Substitutions in a minibinder against a Sphaerisporangium GerMN protein

The target is a GerMN domain-containing protein from Sphaerisporangium, possibly a single domain of the full protein. The site is a β-sheet face, its edge and the adjoining loops, and the binder is a 75-residue miniprotein.

Target sequence: MTTRAAALAAVLATVAACGVDPSDIADAGSAPVISARAASANVYLLSDGRLTSRTVPTASDGAQDVLAALFQVGQRPQREATALGGFRLEQTVLGRYGVERGVRNDPENPVGLRLHVIVYGPGRLPRTALAQITCTARLSEEIWAVKITQTTSKGPLAMGEHTCSEYHDLAAPGVNLPP

Starting binder: MTKEELIEKLKEIAKEYKEEGYNVLVIFYENEEGDPSALLLVRKNGEVKKKPLDEEIVKELSKYKDDEDFIESFL

At the start, binder L25, I27 and L41 gather around target I118, and binder Y29 rests on target V93. Binder E30 pairs its backbone with that of target R96, while binder R43 and E72 form salt bridges with target E90 and K147, respectively.

All structures and outcomes here are predictions from a structural model, unverified by experiment. Every substitution is in the binder and is made on the best design so far, called the template.

Variant 1. Next to the starting template, the variant with E32->I, G34->W and R43->W is predicted to bind better. I32 keeps the contact with target L94, adds target L113 and makes a backbone hydrogen bond to target R96. W34 lies against target R96 and V111, where glycine offered almost nothing. W43 gives up target E90 and Y120 to lie on target T151, G155 and P156, with a hydrogen bond to the backbone of target T152. The pose shifts, and binder N23 gains hydrogen bonds to the backbone of target S153 and G155. Burying more nonpolar surface probably helps, though no single substitution can be credited. This variant becomes the template.

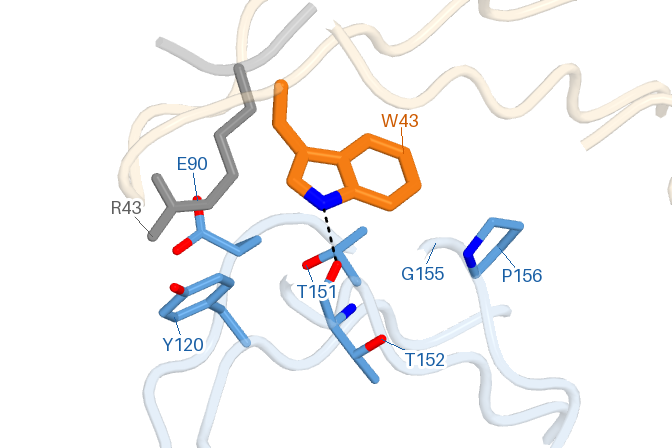
R43->W, with the old side chain in gray, the new one in orange, and target E90, Y120, T151, T152, G155 and P156 in blue. The close-ups each come from a single predicted structure, whose polar contacts are dashed; the description keeps to bonds found in a majority of the models.

Variant 2. Following L25->I, E68->W and L75->M, the complex shows impaired predicted binding. I25 retains target P156 and adds target T149, while position 75 stays off the interface. W68 loses the salt bridge to target R114 and finds no lasting partner. That may contribute, but binder D69 gains a bridge to target K147, so the contacts do not clearly explain the decline. The template stands.

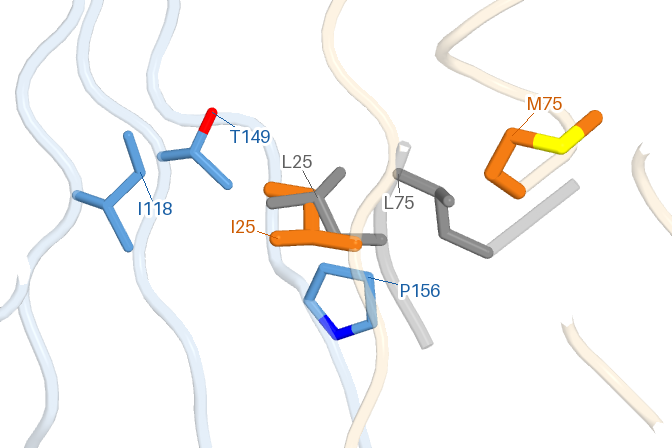
L25->I and L75->M, shown with target I118, T149 and P156.

Variant 3. Together, Y29->E, I32->A and L41->V are predicted to be a strongly affinity-reducing change. No reliable bound structure emerges. In the template, these positions cover target V93, L94, L113 and I118, so adding a charge and shortening two side chains plausibly leaves this hydrophobic patch poorly matched. The template is kept.

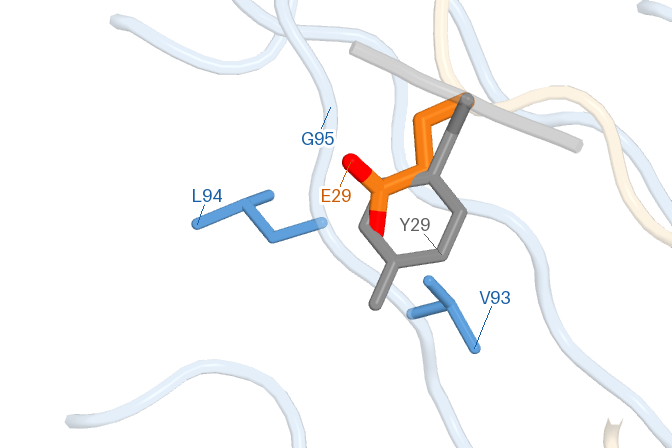
Y29->E beside target V93, L94 and G95.

Variant 4. With I27->T, E30->A and W43->D, modelled binding suffers greatly, and the binder cannot be placed with confidence. Threonine is smaller and more polar than the isoleucine lying on target H116 and I118, and aspartate probably cannot replace the broad ring against target P156. Alanine could in principle keep the backbone bond to target R96. The variant is dropped.

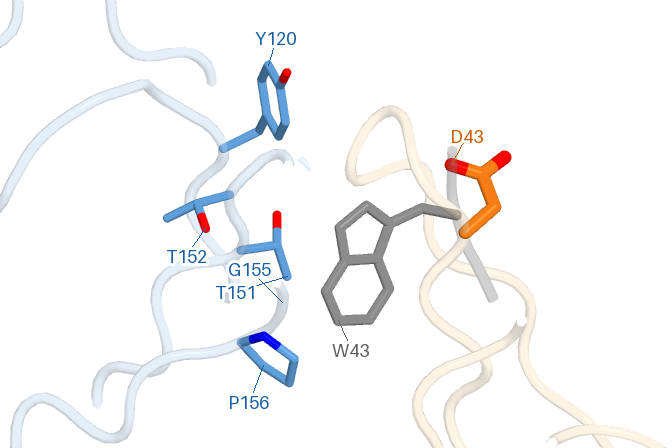
W43->D with target Y120, T151, T152, G155 and P156.

Variant 5. Compared with the template, the variant carrying I32->K, L39->D and E72->I is expected to bind far worse. Its pose is uncertain. Charges replace the nonpolar side chains that met target L94, L113 and Q91, and isoleucine cannot form the salt bridge to target K147. Any of these could be costly, and none is carried forward.

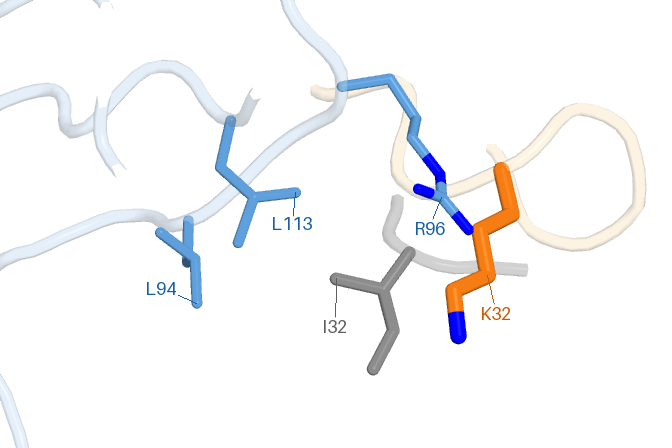
I32->K laid onto the template's pose, with target L94, R96 and L113.

Variant 6. After N23->A, L41->N and V48->Q, the complex shows severely impaired binding in the model, with no dependable geometry. Alanine lacks the amide that can hydrogen-bond to the target backbone at S153 and G155. The other two substitutions put polar groups where hydrocarbon touched target I118 and E90, which probably weakens packing. The template is unchanged.

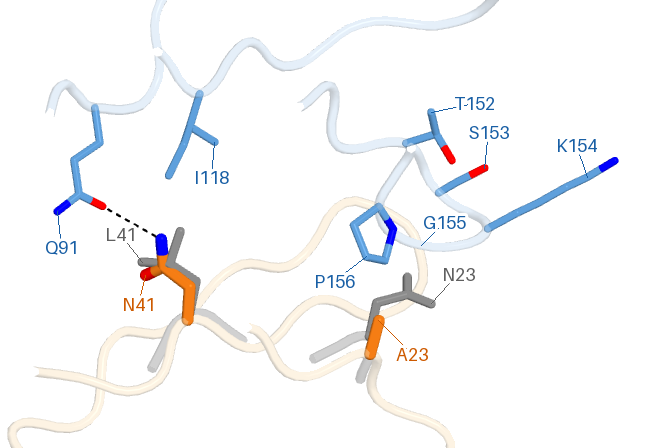
N23->A and L41->N, with target Q91, I118 and the stretch from T152 to P156.

Variant 7. The combination of V24->Y, L39->F and E68->I is computed to reduce affinity sharply. The new contacts cannot be read reliably. V24 only grazed target P156, and L39 rested on target Q91, so aromatic rings may crowd the interface or the binder's own fold. I68 also removes the charge that paired with target R114. The variant is set aside.

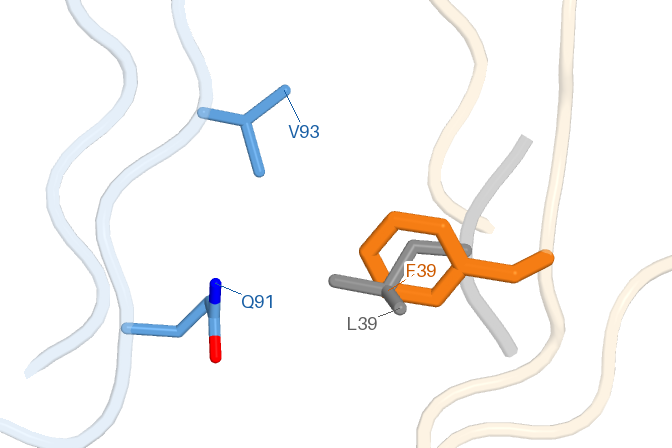
L39->F near target Q91 and V93.

Variant 8. As for L25->V, N31->Y and I32->K, predicted binding suffers heavily, and no trustworthy pose results. Valine has less reach toward target P156, and tyrosine adds bulk where asparagine skimmed target L94 to R96. Lysine again appears in a poor variant and seems ill suited to target L94 and L113, although its effect is not isolated. The template stays.

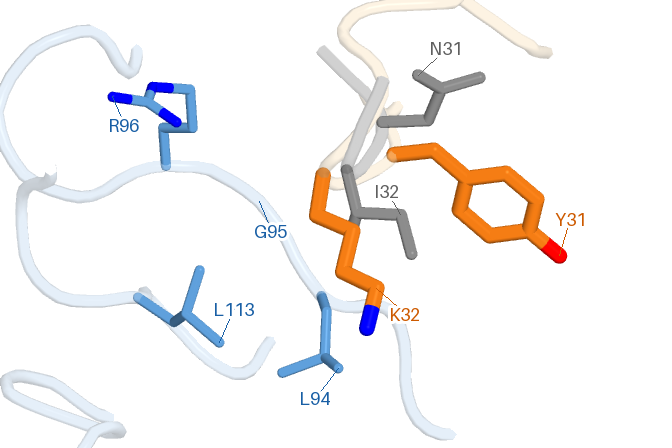
I32->K and N31->Y, with target L94, G95, R96 and L113.

Variant 9. Next to the template, the variant with K50->T, D54->N and E68->T is predicted to bind better. K50 hardly reached target Q91, whereas the short T50 hydrogen-bonds to it, and binder L39 eases away from that glutamine. Position 54 has no persistent contact before or after. T68 gives up the bridge to target R114, which suggests that losing it does not alone explain variants 2 and 7. The new hydrogen bond is a plausible but unproven source of the gain. All three substitutions enter the template.

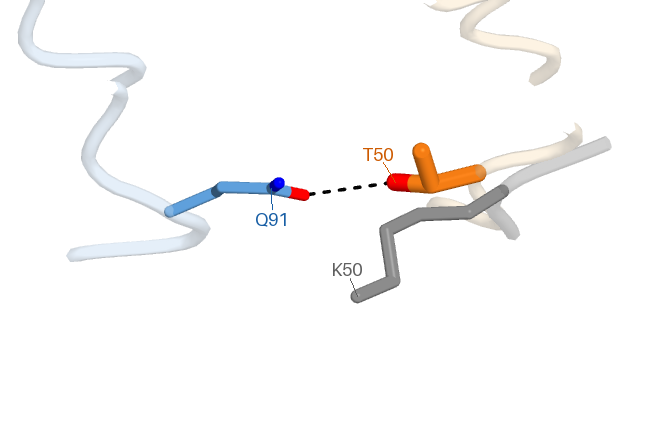
K50->T beside target Q91.

Variant 10. Following N31->Q, I32->L and L39->M, the complex shows greatly impaired predicted binding and has no well-defined pose. All three substitutions are conservative. I32 sat against target L94, but N31 and L39 were only in glancing contact with the target, so the contacts do not account for so large a loss. The template is retained.

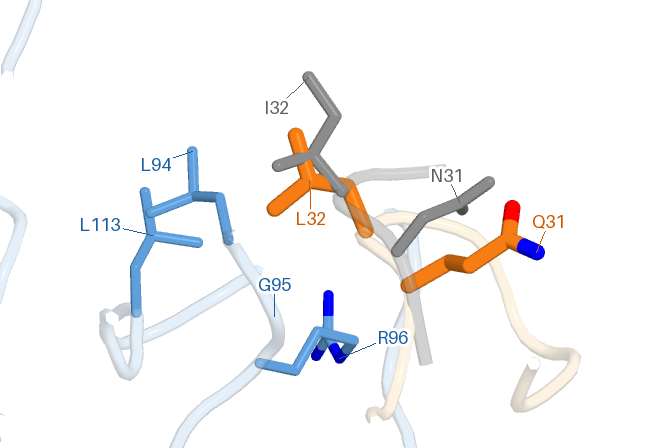
I32->L and N31->Q, with target L94, G95, R96 and L113.

Variant 11. Taken together, L25->Q, I32->V and E72->N are expected to lower affinity greatly. The binder's placement is unreliable. Glutamine brings polarity to the contact with target P156, valine offers target L94 less surface, and asparagine removes the charge facing target K147. These losses may add up, and the variant is discarded.

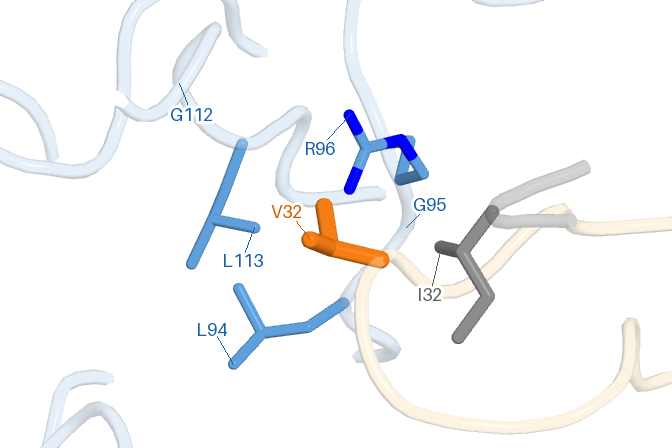
I32->V with target L94, G95, R96, G112 and L113.

Variant 12. With N23->Q, L25->F and T50->E, computed binding suffers badly, and the model settles on no convincing complex. Each side chain grows. The extra length may misalign the hydrogen bonds to target S153, G155 and Q91, and phenylalanine may fit less well against target P156. The template holds.

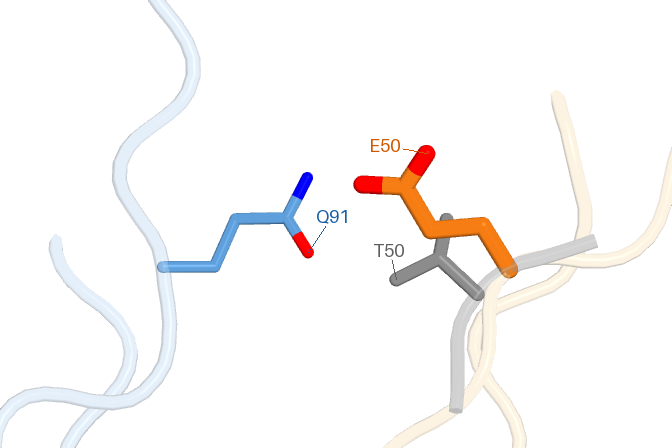
T50->E laid onto the template's pose, with target Q91.

Variant 13. Relative to the template, the variant with I32->L, G46->N and K65->E is predicted to bind far worse. L32 preserves the contact with target L94 and the backbone bond to target R96. N46 trades a backbone hydrogen bond to target R88 for a hydrogen bond to target Y120, and E65 removes a positive charge near target R101, which ought to relieve repulsion. These contacts leave the large drop unexplained. Nothing is carried forward.

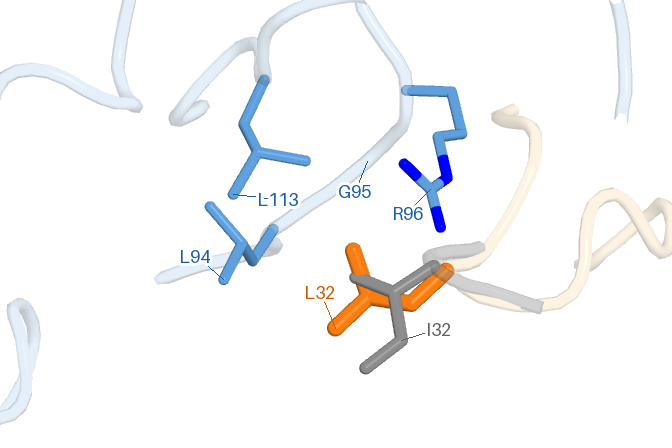
I32->L with target L94, G95, R96 and L113.

Variant 14. After I27->L, I32->L and T50->S, the modelled complex shows impaired binding. L27 only brushes target H116, on which isoleucine rested, and S50 loses the hydrogen bond to target Q91. L32 keeps its contacts, and binder V48 gains one with target T151. The β-branched I27 and T50 may hold their contacts in place better than their close relatives do. The template remains.

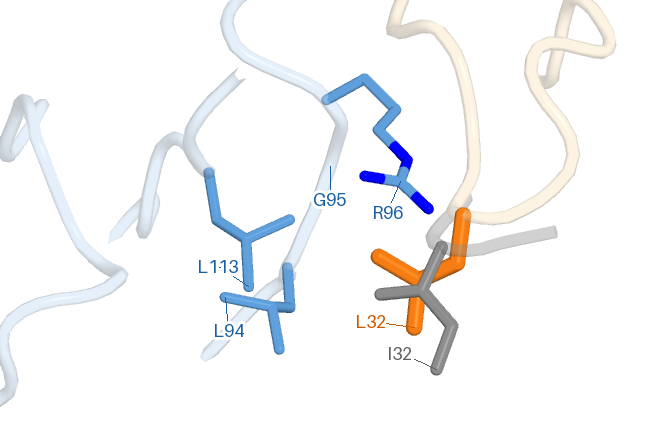
I32->L beside target L94, G95, R96 and L113.

Variant 15. The set I27->S, L39->F and L41->W is predicted to be strongly affinity-reducing, and it yields no credible pose. Serine removes most of the side chain that met target H116. The two large rings may overfill the space beside target Q91, V93 and I118 instead of making up for it. The variant is dropped.

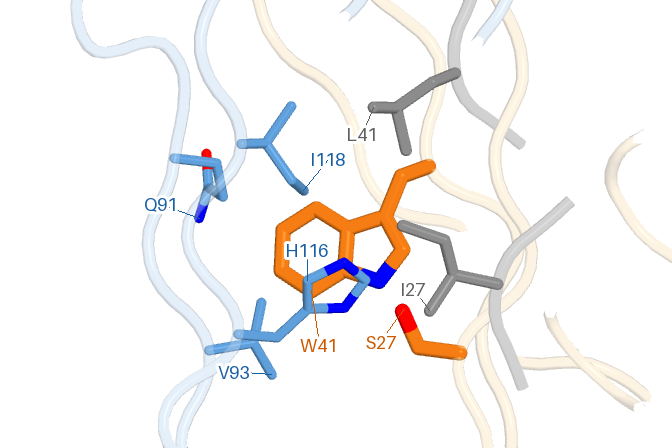
L41->W and I27->S, with target Q91, V93, H116 and I118.

Variant 16. As for I32->E, W34->G and W43->R, predicted binding suffers greatly. These restore the starting residues, and the pose shifts. E32 still touches target L94 but loses the backbone bond to target R96, and G34 gives up the packing against target R96, V99, R104 and V111. R43 leaves target T151, G155 and P156 for target E90 and Y120. Binder I27 moves from target H116 to V93, and binder G46 loses its bond to target R88. The recovered salt bridge and some new packing elsewhere apparently cannot compensate, which supports the value of I32, W34 and W43 as a group. The template is kept.

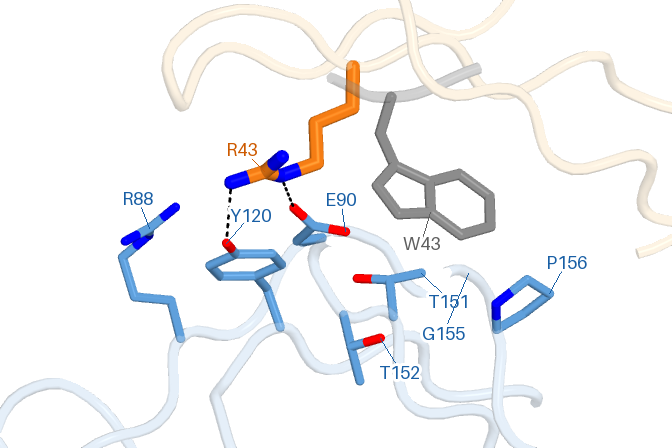
W43->R with target R88, E90, Y120, T151, T152, G155 and P156.

The best design is variant 9, which carries E32->I, G34->W, R43->W, K50->T, D54->N and E68->T. It is predicted to bind far better than the start, and its interface is modelled with confidence.

Final binder: MTKEELIEKLKEIAKEYKEEGYNVLVIFYENIEWDPSALLLVWKNGEVKTKPLNEEIVKELSKYKDDTDFIESFL

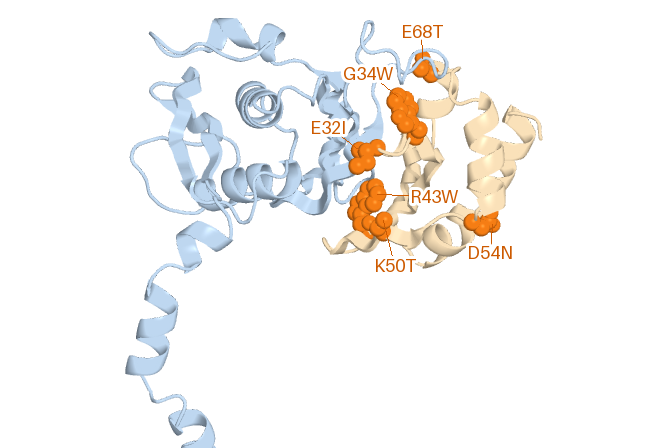
The final complex, with the target in pale blue, the binder in pale orange and the side chains that differ from the start as orange spheres.

The predictions favor a binder that covers the target's sheet with hydrophobic side chains and adds a tryptophan on either side. In the middle, binder L25, I27, Y29, I32 and L41 meet target P156, H116, V93, L94 and I118, respectively. Binder W34 lies against target R96, V99, R104 and V111, and binder W43 against target T151, G155 and P156.

Around this core, they favor backbone hydrogen bonds from binder E30 and I32 to target R96, a short amide at binder 23 for target S153 and G155, and threonine at binder 50 for target Q91. The acidic binder E30 and E72 pair with target R101 and K147, whereas salt bridges to target E90 and R114 appear dispensable.

The predictions disfavor charged, polar or smaller side chains in the hydrophobic core, and aromatic bulk at binder 25, 39 or 41. Even conservative replacements of I27 or I32 occur only in variants with weaker predicted binding. Because every variant changes three residues, each preference at a single position remains an inference.